# Nanobody design review: Rv2175c C-terminal domain-containing protein

The target was an Rv2175c C-terminal domain-containing protein, and the sequence used may represent only one domain of it. Its site combined a helix and loop near the N-terminus with a later helical stretch and adjoining loop, presenting aliphatic side chains, threonines and several acidic residues.

Target sequence: MTIELDEQTYATLAGPILDQEEFAAALGTTVKGVRSALSDQRIVGVKVGTPKVLHIPEAFLIEAHRANPADVKPEVDAGKRVILPSIQGTIIMLRDMGLNDHEIVIWLFTEHEELGDTPVAMLRRGNRSAVRRAAQSLL

Starting nanobody (VHH): QVQLVESGGGLVQAGGSLRLSCAASGFTFGIAVFAWYRQAPGKEREWVAAIKSRGGNTKYADSVKGRFTISRDNAKNTVYLQMNSLKPEDTAVYYCYVLSFDPYWGQGTQVTVSA

All structures and outcomes here were computed predictions, with nothing measured at the bench. Residues are numbered sequentially along each chain, without an antibody numbering scheme. Every change was made to the binder, and each step was built on and compared with the reference, the best design up to that point.

## Step 1: Val33→Gln + Arg54→Lys

Val33 in CDR1 rested against target Thr9 and Leu13, while Arg54 in CDR2 formed a salt bridge with target Glu111. Predicted affinity decreased, and the starting design remained the reference. The variant could not be placed reliably. Glutamine may have been too polar beside Leu13, and lysine may have substituted poorly for arginine's broad guanidinium group.

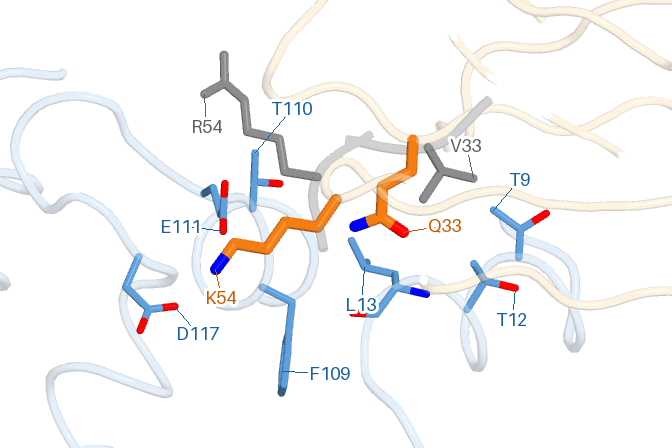
Val33→Gln + Arg54→Lys laid onto the reference pose near target Thr9, Leu13 and Glu111, with old side chains gray, new ones orange and target residues blue. These views use one predicted model apiece and draw its polar contacts as dashes; the text counts only contacts that most of the models share.

## Step 2: Ala50→Pro + Leu99→Arg

Ala50 in CDR2 touched target Thr12, and the binder's Leu99 in CDR3 lay against target Ile106. The pair decreased predicted affinity and was dropped. No dependable pose emerged, but proline could have distorted the strand, and arginine would have brought charge into a hydrophobic contact.

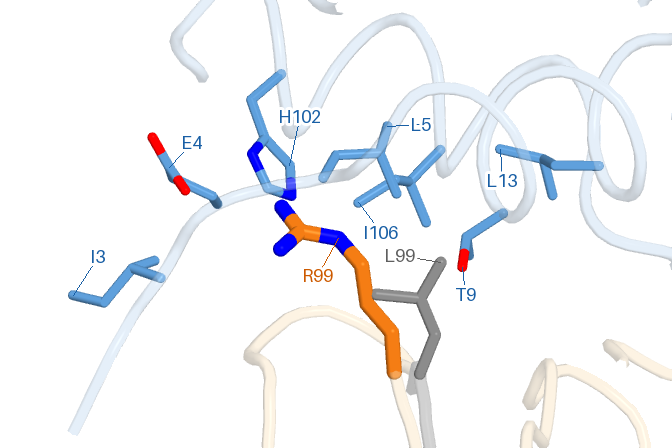
Leu99→Arg laid onto the reference pose near target Leu5, Leu13 and Ile106.

## Step 3: Phe29→Leu + Arg54→Leu

Phe29 in CDR1 contacted target Leu138, and Arg54 was paired with target Glu111. With both replaced, predicted affinity decreased, so the reference stood. The binding mode was uncertain, though leucine's inability to form the salt bridge was a plausible cost.

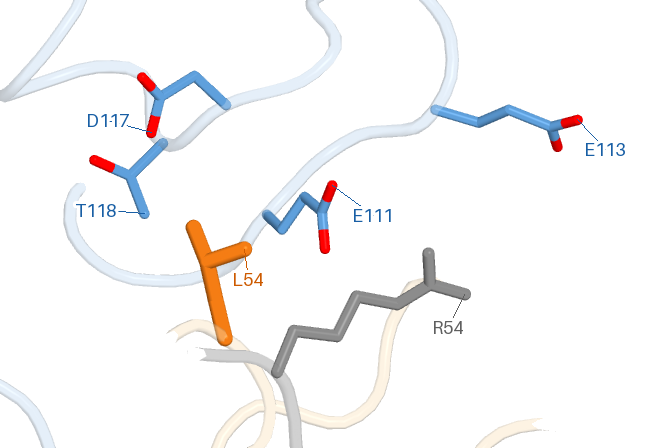
Arg54→Leu beside target Glu111, Glu113 and Asp117.

## Step 4: Ala32→Met + Phe101→Thr

Ala32 in CDR1 sat against target Thr110, and Phe101 in CDR3 against target Leu99 and Glu103. A decrease in predicted affinity ruled the variant out. Its contacts could not be read with confidence, but threonine may have offered too little nonpolar surface to replace the ring.

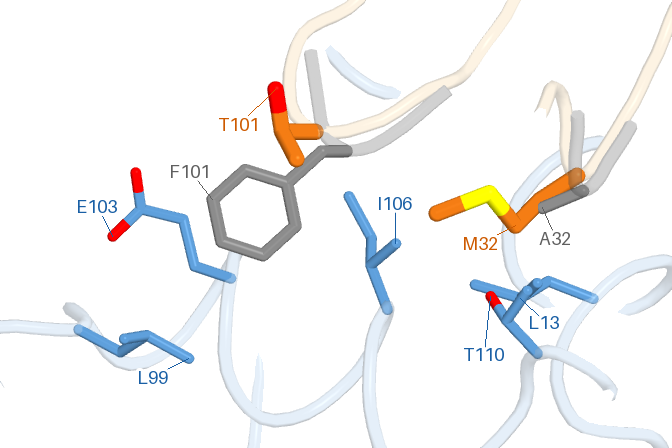
Ala32→Met + Phe101→Thr with target Leu99, Glu103 and Thr110.

## Step 5: Ala32→Thr + Pro103→Lys

Ala32 met target Thr110, while Pro103 in the binder's CDR3 leaned on target Ile3. Predicted affinity decreased, and neither change was kept. The complex was again poorly defined. Removing proline might have loosened the loop and weakened its hydrophobic contact.

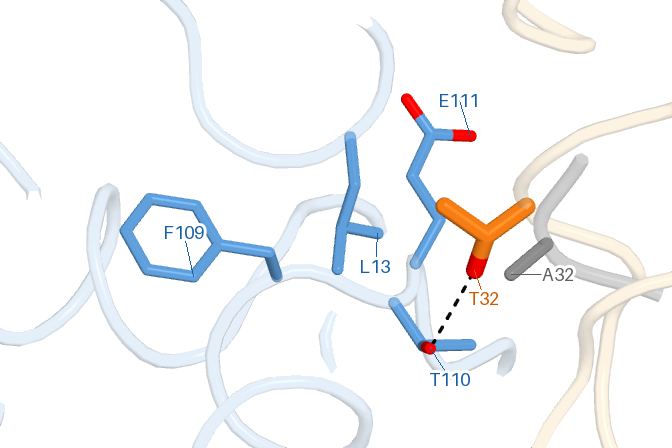
Ala32→Thr near target Phe109, Thr110 and Glu111.

## Step 6: Ile51→Tyr + Tyr104→Phe

Ile51 in CDR2 only grazed target Thr12, and Tyr104 in CDR3 had no consistent partner. The variant was discarded after predicted affinity decreased. It gave no trustworthy pose, and the original contacts did not explain the loss.

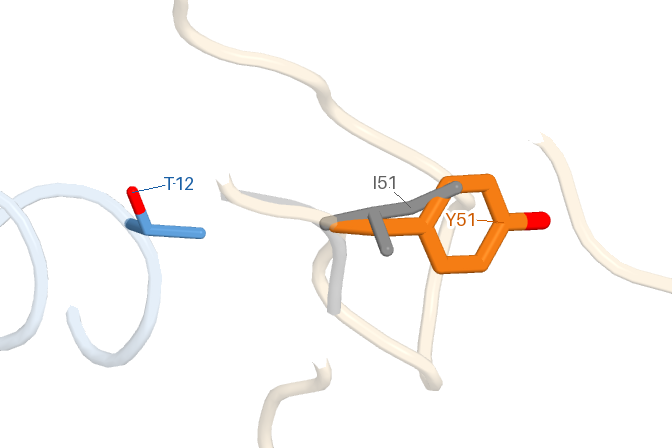
Ile51→Tyr beside target Thr12.

## Step 7: Val33→Phe + Arg54→Lys

Val33 lay on target Thr9 and Leu13, with Arg54 bridging to target Glu111. Predicted affinity decreased, leaving the starting design in place. No pose was convincing. The ring may have crowded the target helix, although the lysine shared with step 1 could have accounted for both losses.

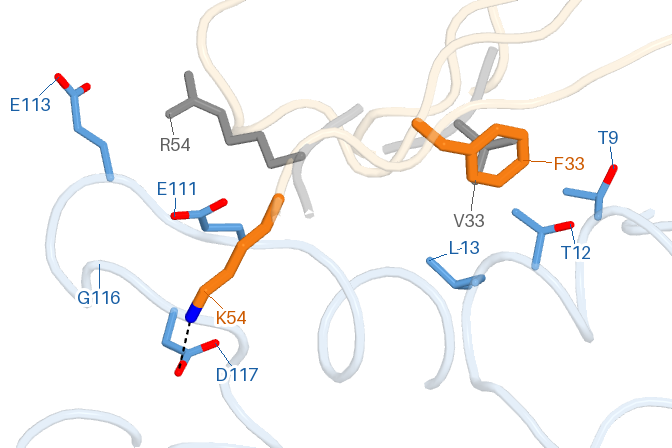
Val33→Phe + Arg54→Lys with target Thr9, Leu13 and Glu111.

## Step 8: Ile31→Leu + Asp102→Ser

Ile31 in CDR1 made no lasting contact, and Asp102 in CDR3 sat near the likewise negative target Glu103. Predicted affinity increased, and this variant became the reference. Leu31 brushed target Thr110, while Ser102 had no regular partner. Relief of charge repulsion was a likely reason, though the two changes were never separated.

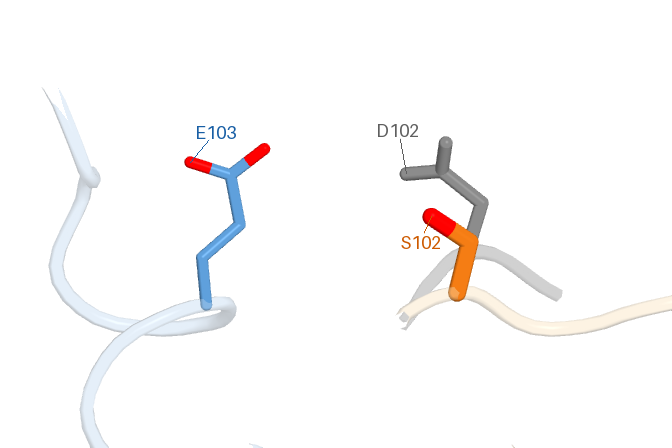
Asp102→Ser beside target Glu103.

## Step 9: Gly30→Ser + Phe101→Leu

Gly30 in CDR1 skimmed target Thr110 and Glu111, and Phe101 now lay against target Leu99, Glu103 and Trp107. The pair increased predicted affinity and was carried forward. Ser30 added a faint touch on target His112, Leu101 retained only Glu103, and the binder's Leu99 lost contact with target Leu13. This thinner packing did not explain the gain, although leucine may have fitted more easily than a rigid ring.

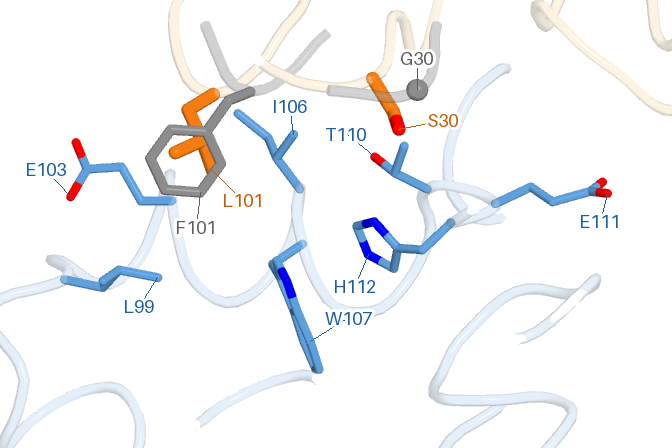
Gly30→Ser + Phe101→Leu with target Glu103, Trp107, Thr110 and His112.

## Step 10: Leu31→Tyr + Val33→Thr

Leu31 lightly touched target Thr110, while Val33 nestled among target Thr9, Thr12 and Leu13. Predicted affinity decreased, so the step 9 design remained the reference.

Tyr31 reached target Glu111 and Glu113, but Thr33 kept only a marginal contact with Leu13. Binder Trp47, Lys52 and Leu99 picked up target Asp6, Thr12 and Leu13, respectively, while binder Ala32 and Tyr97 lost Thr110 and Thr9. Exchanging a valine methyl for a hydroxyl in a largely nonpolar spot may have outweighed the additions.

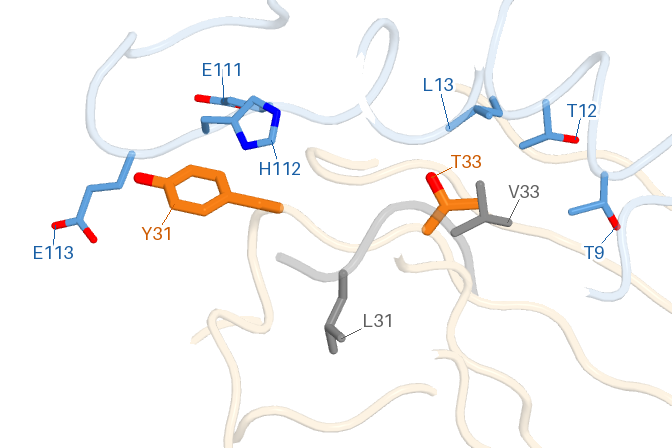
Leu31→Tyr + Val33→Thr with target Thr12, Leu13, Glu111 and Glu113.

## Step 11: Ser30→Thr + Asn57→Gln

Ser30 skirted target Thr110, Glu111 and His112, and Asn57 in CDR2 just reached target Thr12. Together the changes decreased predicted affinity and were set aside. Thr30 settled against Thr110, Gln57 stayed peripheral, and binder Pro103 gained target Glu4. These contacts offered no clear cause.

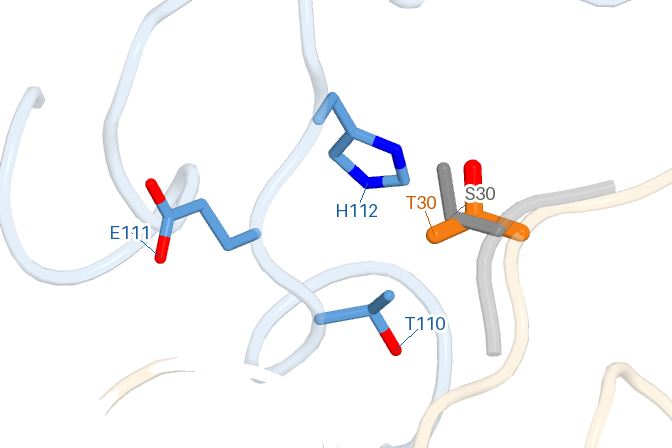
Ser30→Thr near target Thr110, Glu111 and His112.

## Step 12: Leu31→Thr + Ser100→Thr

Leu31 grazed target Thr110, as Ser100 in CDR3 did target Ile106. Predicted affinity decreased sharply, and the reference held. The threonines kept the same light contacts, so the cause may have lain in loop shape, which β-branched side chains can restrict.

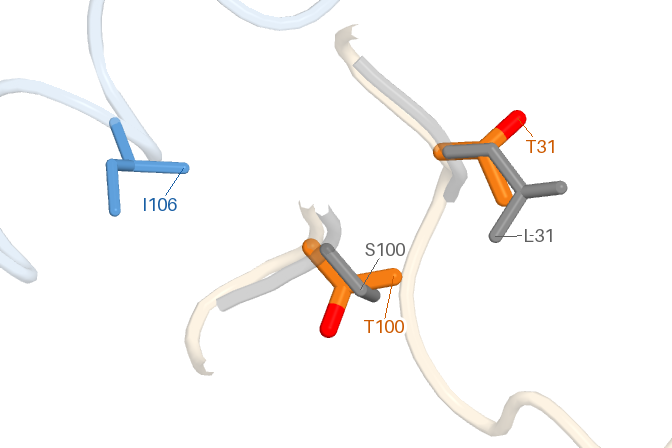
Leu31→Thr + Ser100→Thr with target Ile106.

## Step 13: Phe29→Met + Leu101→Phe

Phe29 rested on target Leu138, and Leu101 on target Glu103. The result was a decrease in predicted affinity, and both changes were dropped. Met29 scarcely reached Leu138, while Phe101 traded Glu103 for target Leu99, Trp107 and Leu138. Either weaker packing at position 29 or the ring's different placement could have been responsible.

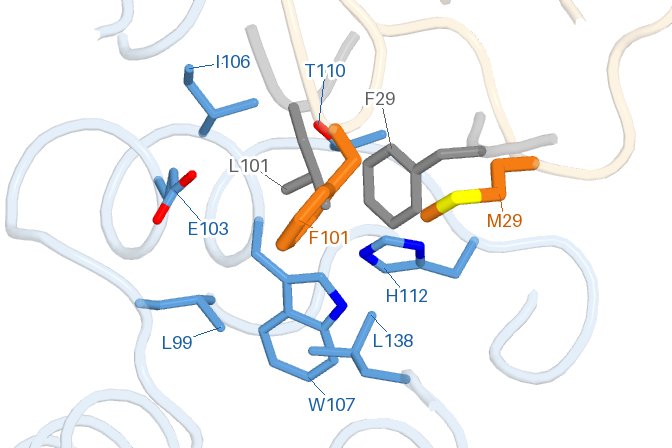
Phe29→Met + Leu101→Phe with target Leu99, Glu103, Trp107 and Leu138.

## Step 14: Tyr97→Met + Leu101→Tyr

In CDR3, Tyr97 contacted target Thr9 and Leu101 contacted target Glu103. Predicted affinity decreased, leaving the reference unchanged. Tyr101 stayed against Glu103, but Met97 only brushed Thr9. The looser contact, or a poorer aromatic fit at position 101, may have contributed.

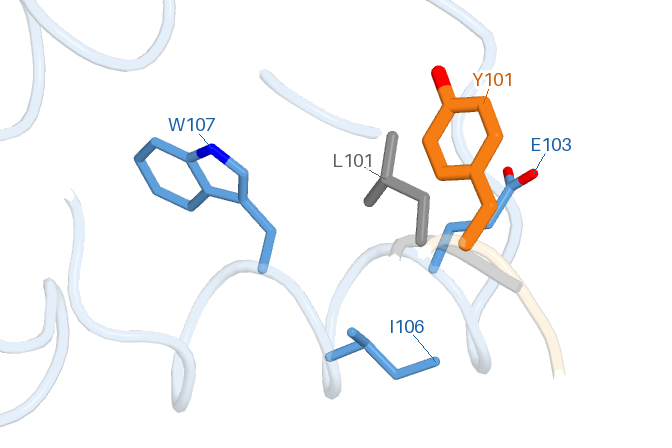
Leu101→Tyr near target Glu103, Ile106 and Trp107.

## Step 15: Leu31→Thr + Arg54→Gly

Leu31 sat at the edge of target Thr110, while Arg54 lay along target Glu111 in a salt bridge. This combination decreased predicted affinity and was not retained. Thr31 preserved the light contact, whereas Gly54 hardly touched Glu111. The lost charge pair probably mattered, though the threonine may also have hurt.

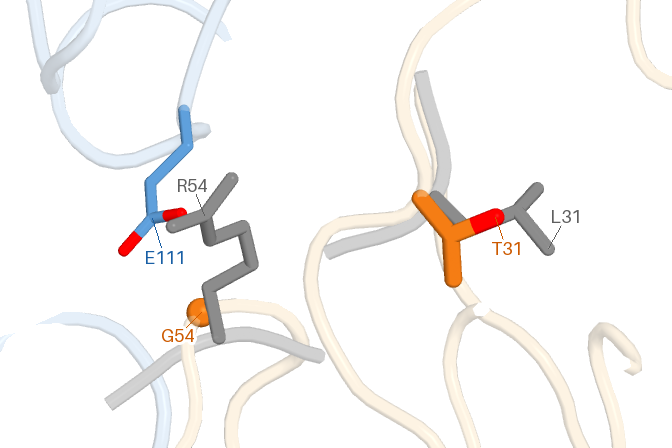
Leu31→Thr + Arg54→Gly with target Glu111.

## Step 16: Ala32→Tyr + Val33→Leu

Ala32 touched target Thr110, and Val33 met target Thr9, Thr12 and Leu13. Predicted affinity increased, making this variant the new reference.

Tyr32 kept Thr110, and Leu33 held Thr12 and Leu13. Binder Leu31 now lay against target Glu111 and Glu113, and binder Ser53 hydrogen-bonded to Glu111. In exchange, binder Lys52 lost its hydrogen bond to the target Phe109 backbone, and binder Tyr97 left Thr9. The larger side chains may together have shifted CDR1 and CDR2 into a better fit around Glu111.

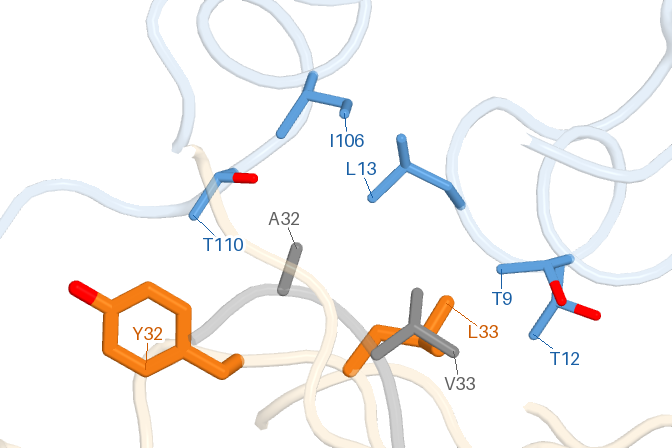
Ala32→Tyr + Val33→Leu with target Thr12, Leu13 and Thr110.

## Step 17: Leu31→Thr + Ser100→Thr

Leu31 now spanned target Glu111 and Glu113, while Ser100 still skimmed target Ile106. A large decrease in predicted affinity followed, and the reference was kept. Thr31 held Glu111 but lost Glu113, Thr100 remained marginal, and binder Leu33 gained target Thr9. Since this pair was also costly in step 12, with no Glu113 contact to lose, altered loop shape seemed the more consistent explanation.

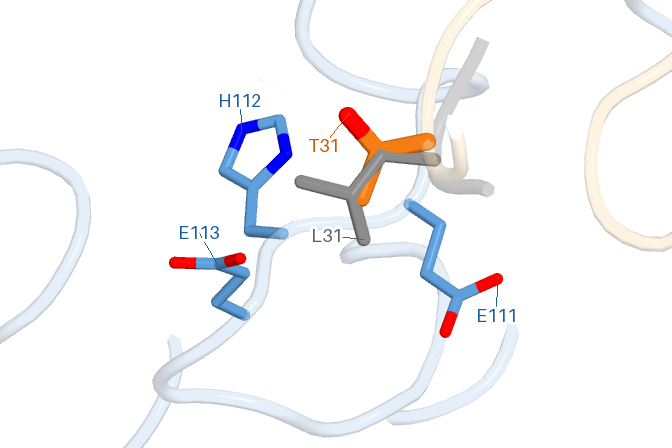
Leu31→Thr near target Glu111, His112 and Glu113.

## The resulting design

The best design came from step 16 and carried Gly30→Ser + Ile31→Leu + Ala32→Tyr + Val33→Leu + Phe101→Leu + Asp102→Ser. Its predicted affinity was far above that of the start, and its interface was modelled with moderate confidence.

Final sequence: QVQLVESGGGLVQAGGSLRLSCAASGFTFSLYLFAWYRQAPGKEREWVAAIKSRGGNTKYADSVKGRFTISRDNAKNTVYLQMNSLKPEDTAVYYCYVLSLSPYWGQGTQVTVSA

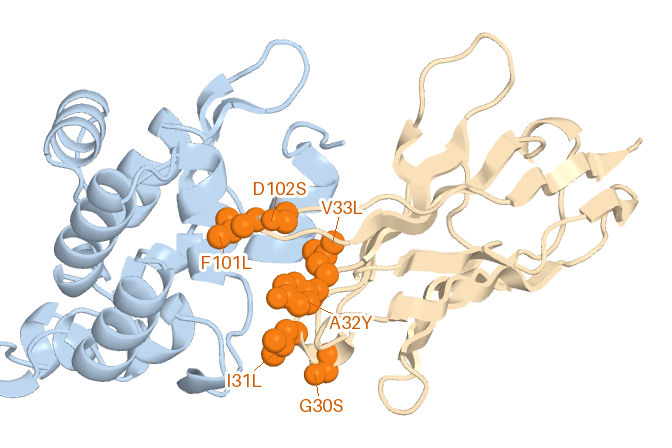
The final complex, with the target pale blue, the binder pale orange and side chains that differ from the start as orange spheres.

## What the predictions favored

Because changes always came in pairs, preferences at single positions remained inferences.

At the target's N-terminal helix, the predictions favored a medium aliphatic side chain at binder position 33, with leucine covering target Thr12 and Leu13. Binder Ala50 and Lys59 also met Thr12, Lys52 hydrogen-bonded to the Leu13 backbone, and the binder's hydrophobic Leu99 linked target Leu5, Leu13 and Ile106. Framework aromatics completed this side: Tyr37 hydrogen-bonded to target Asp6 and Thr9, while Trp47 and Trp105 lay on target Gln8 and Met1.

Around target Thr110, Glu111 and Glu113, the favored binder offered Arg54 for a salt bridge, Ser53 for a hydrogen bond, and Leu31 and Tyr32 for packing. Near target Glu103, it had leucine at position 101 and a small neutral residue at 102.

The predictions argued against an acid at binder position 102, replacing Arg54, polar or aromatic residues at 33, a charge at 99, and rings at 101. They weighed most heavily against threonine at positions 31 and 100 together.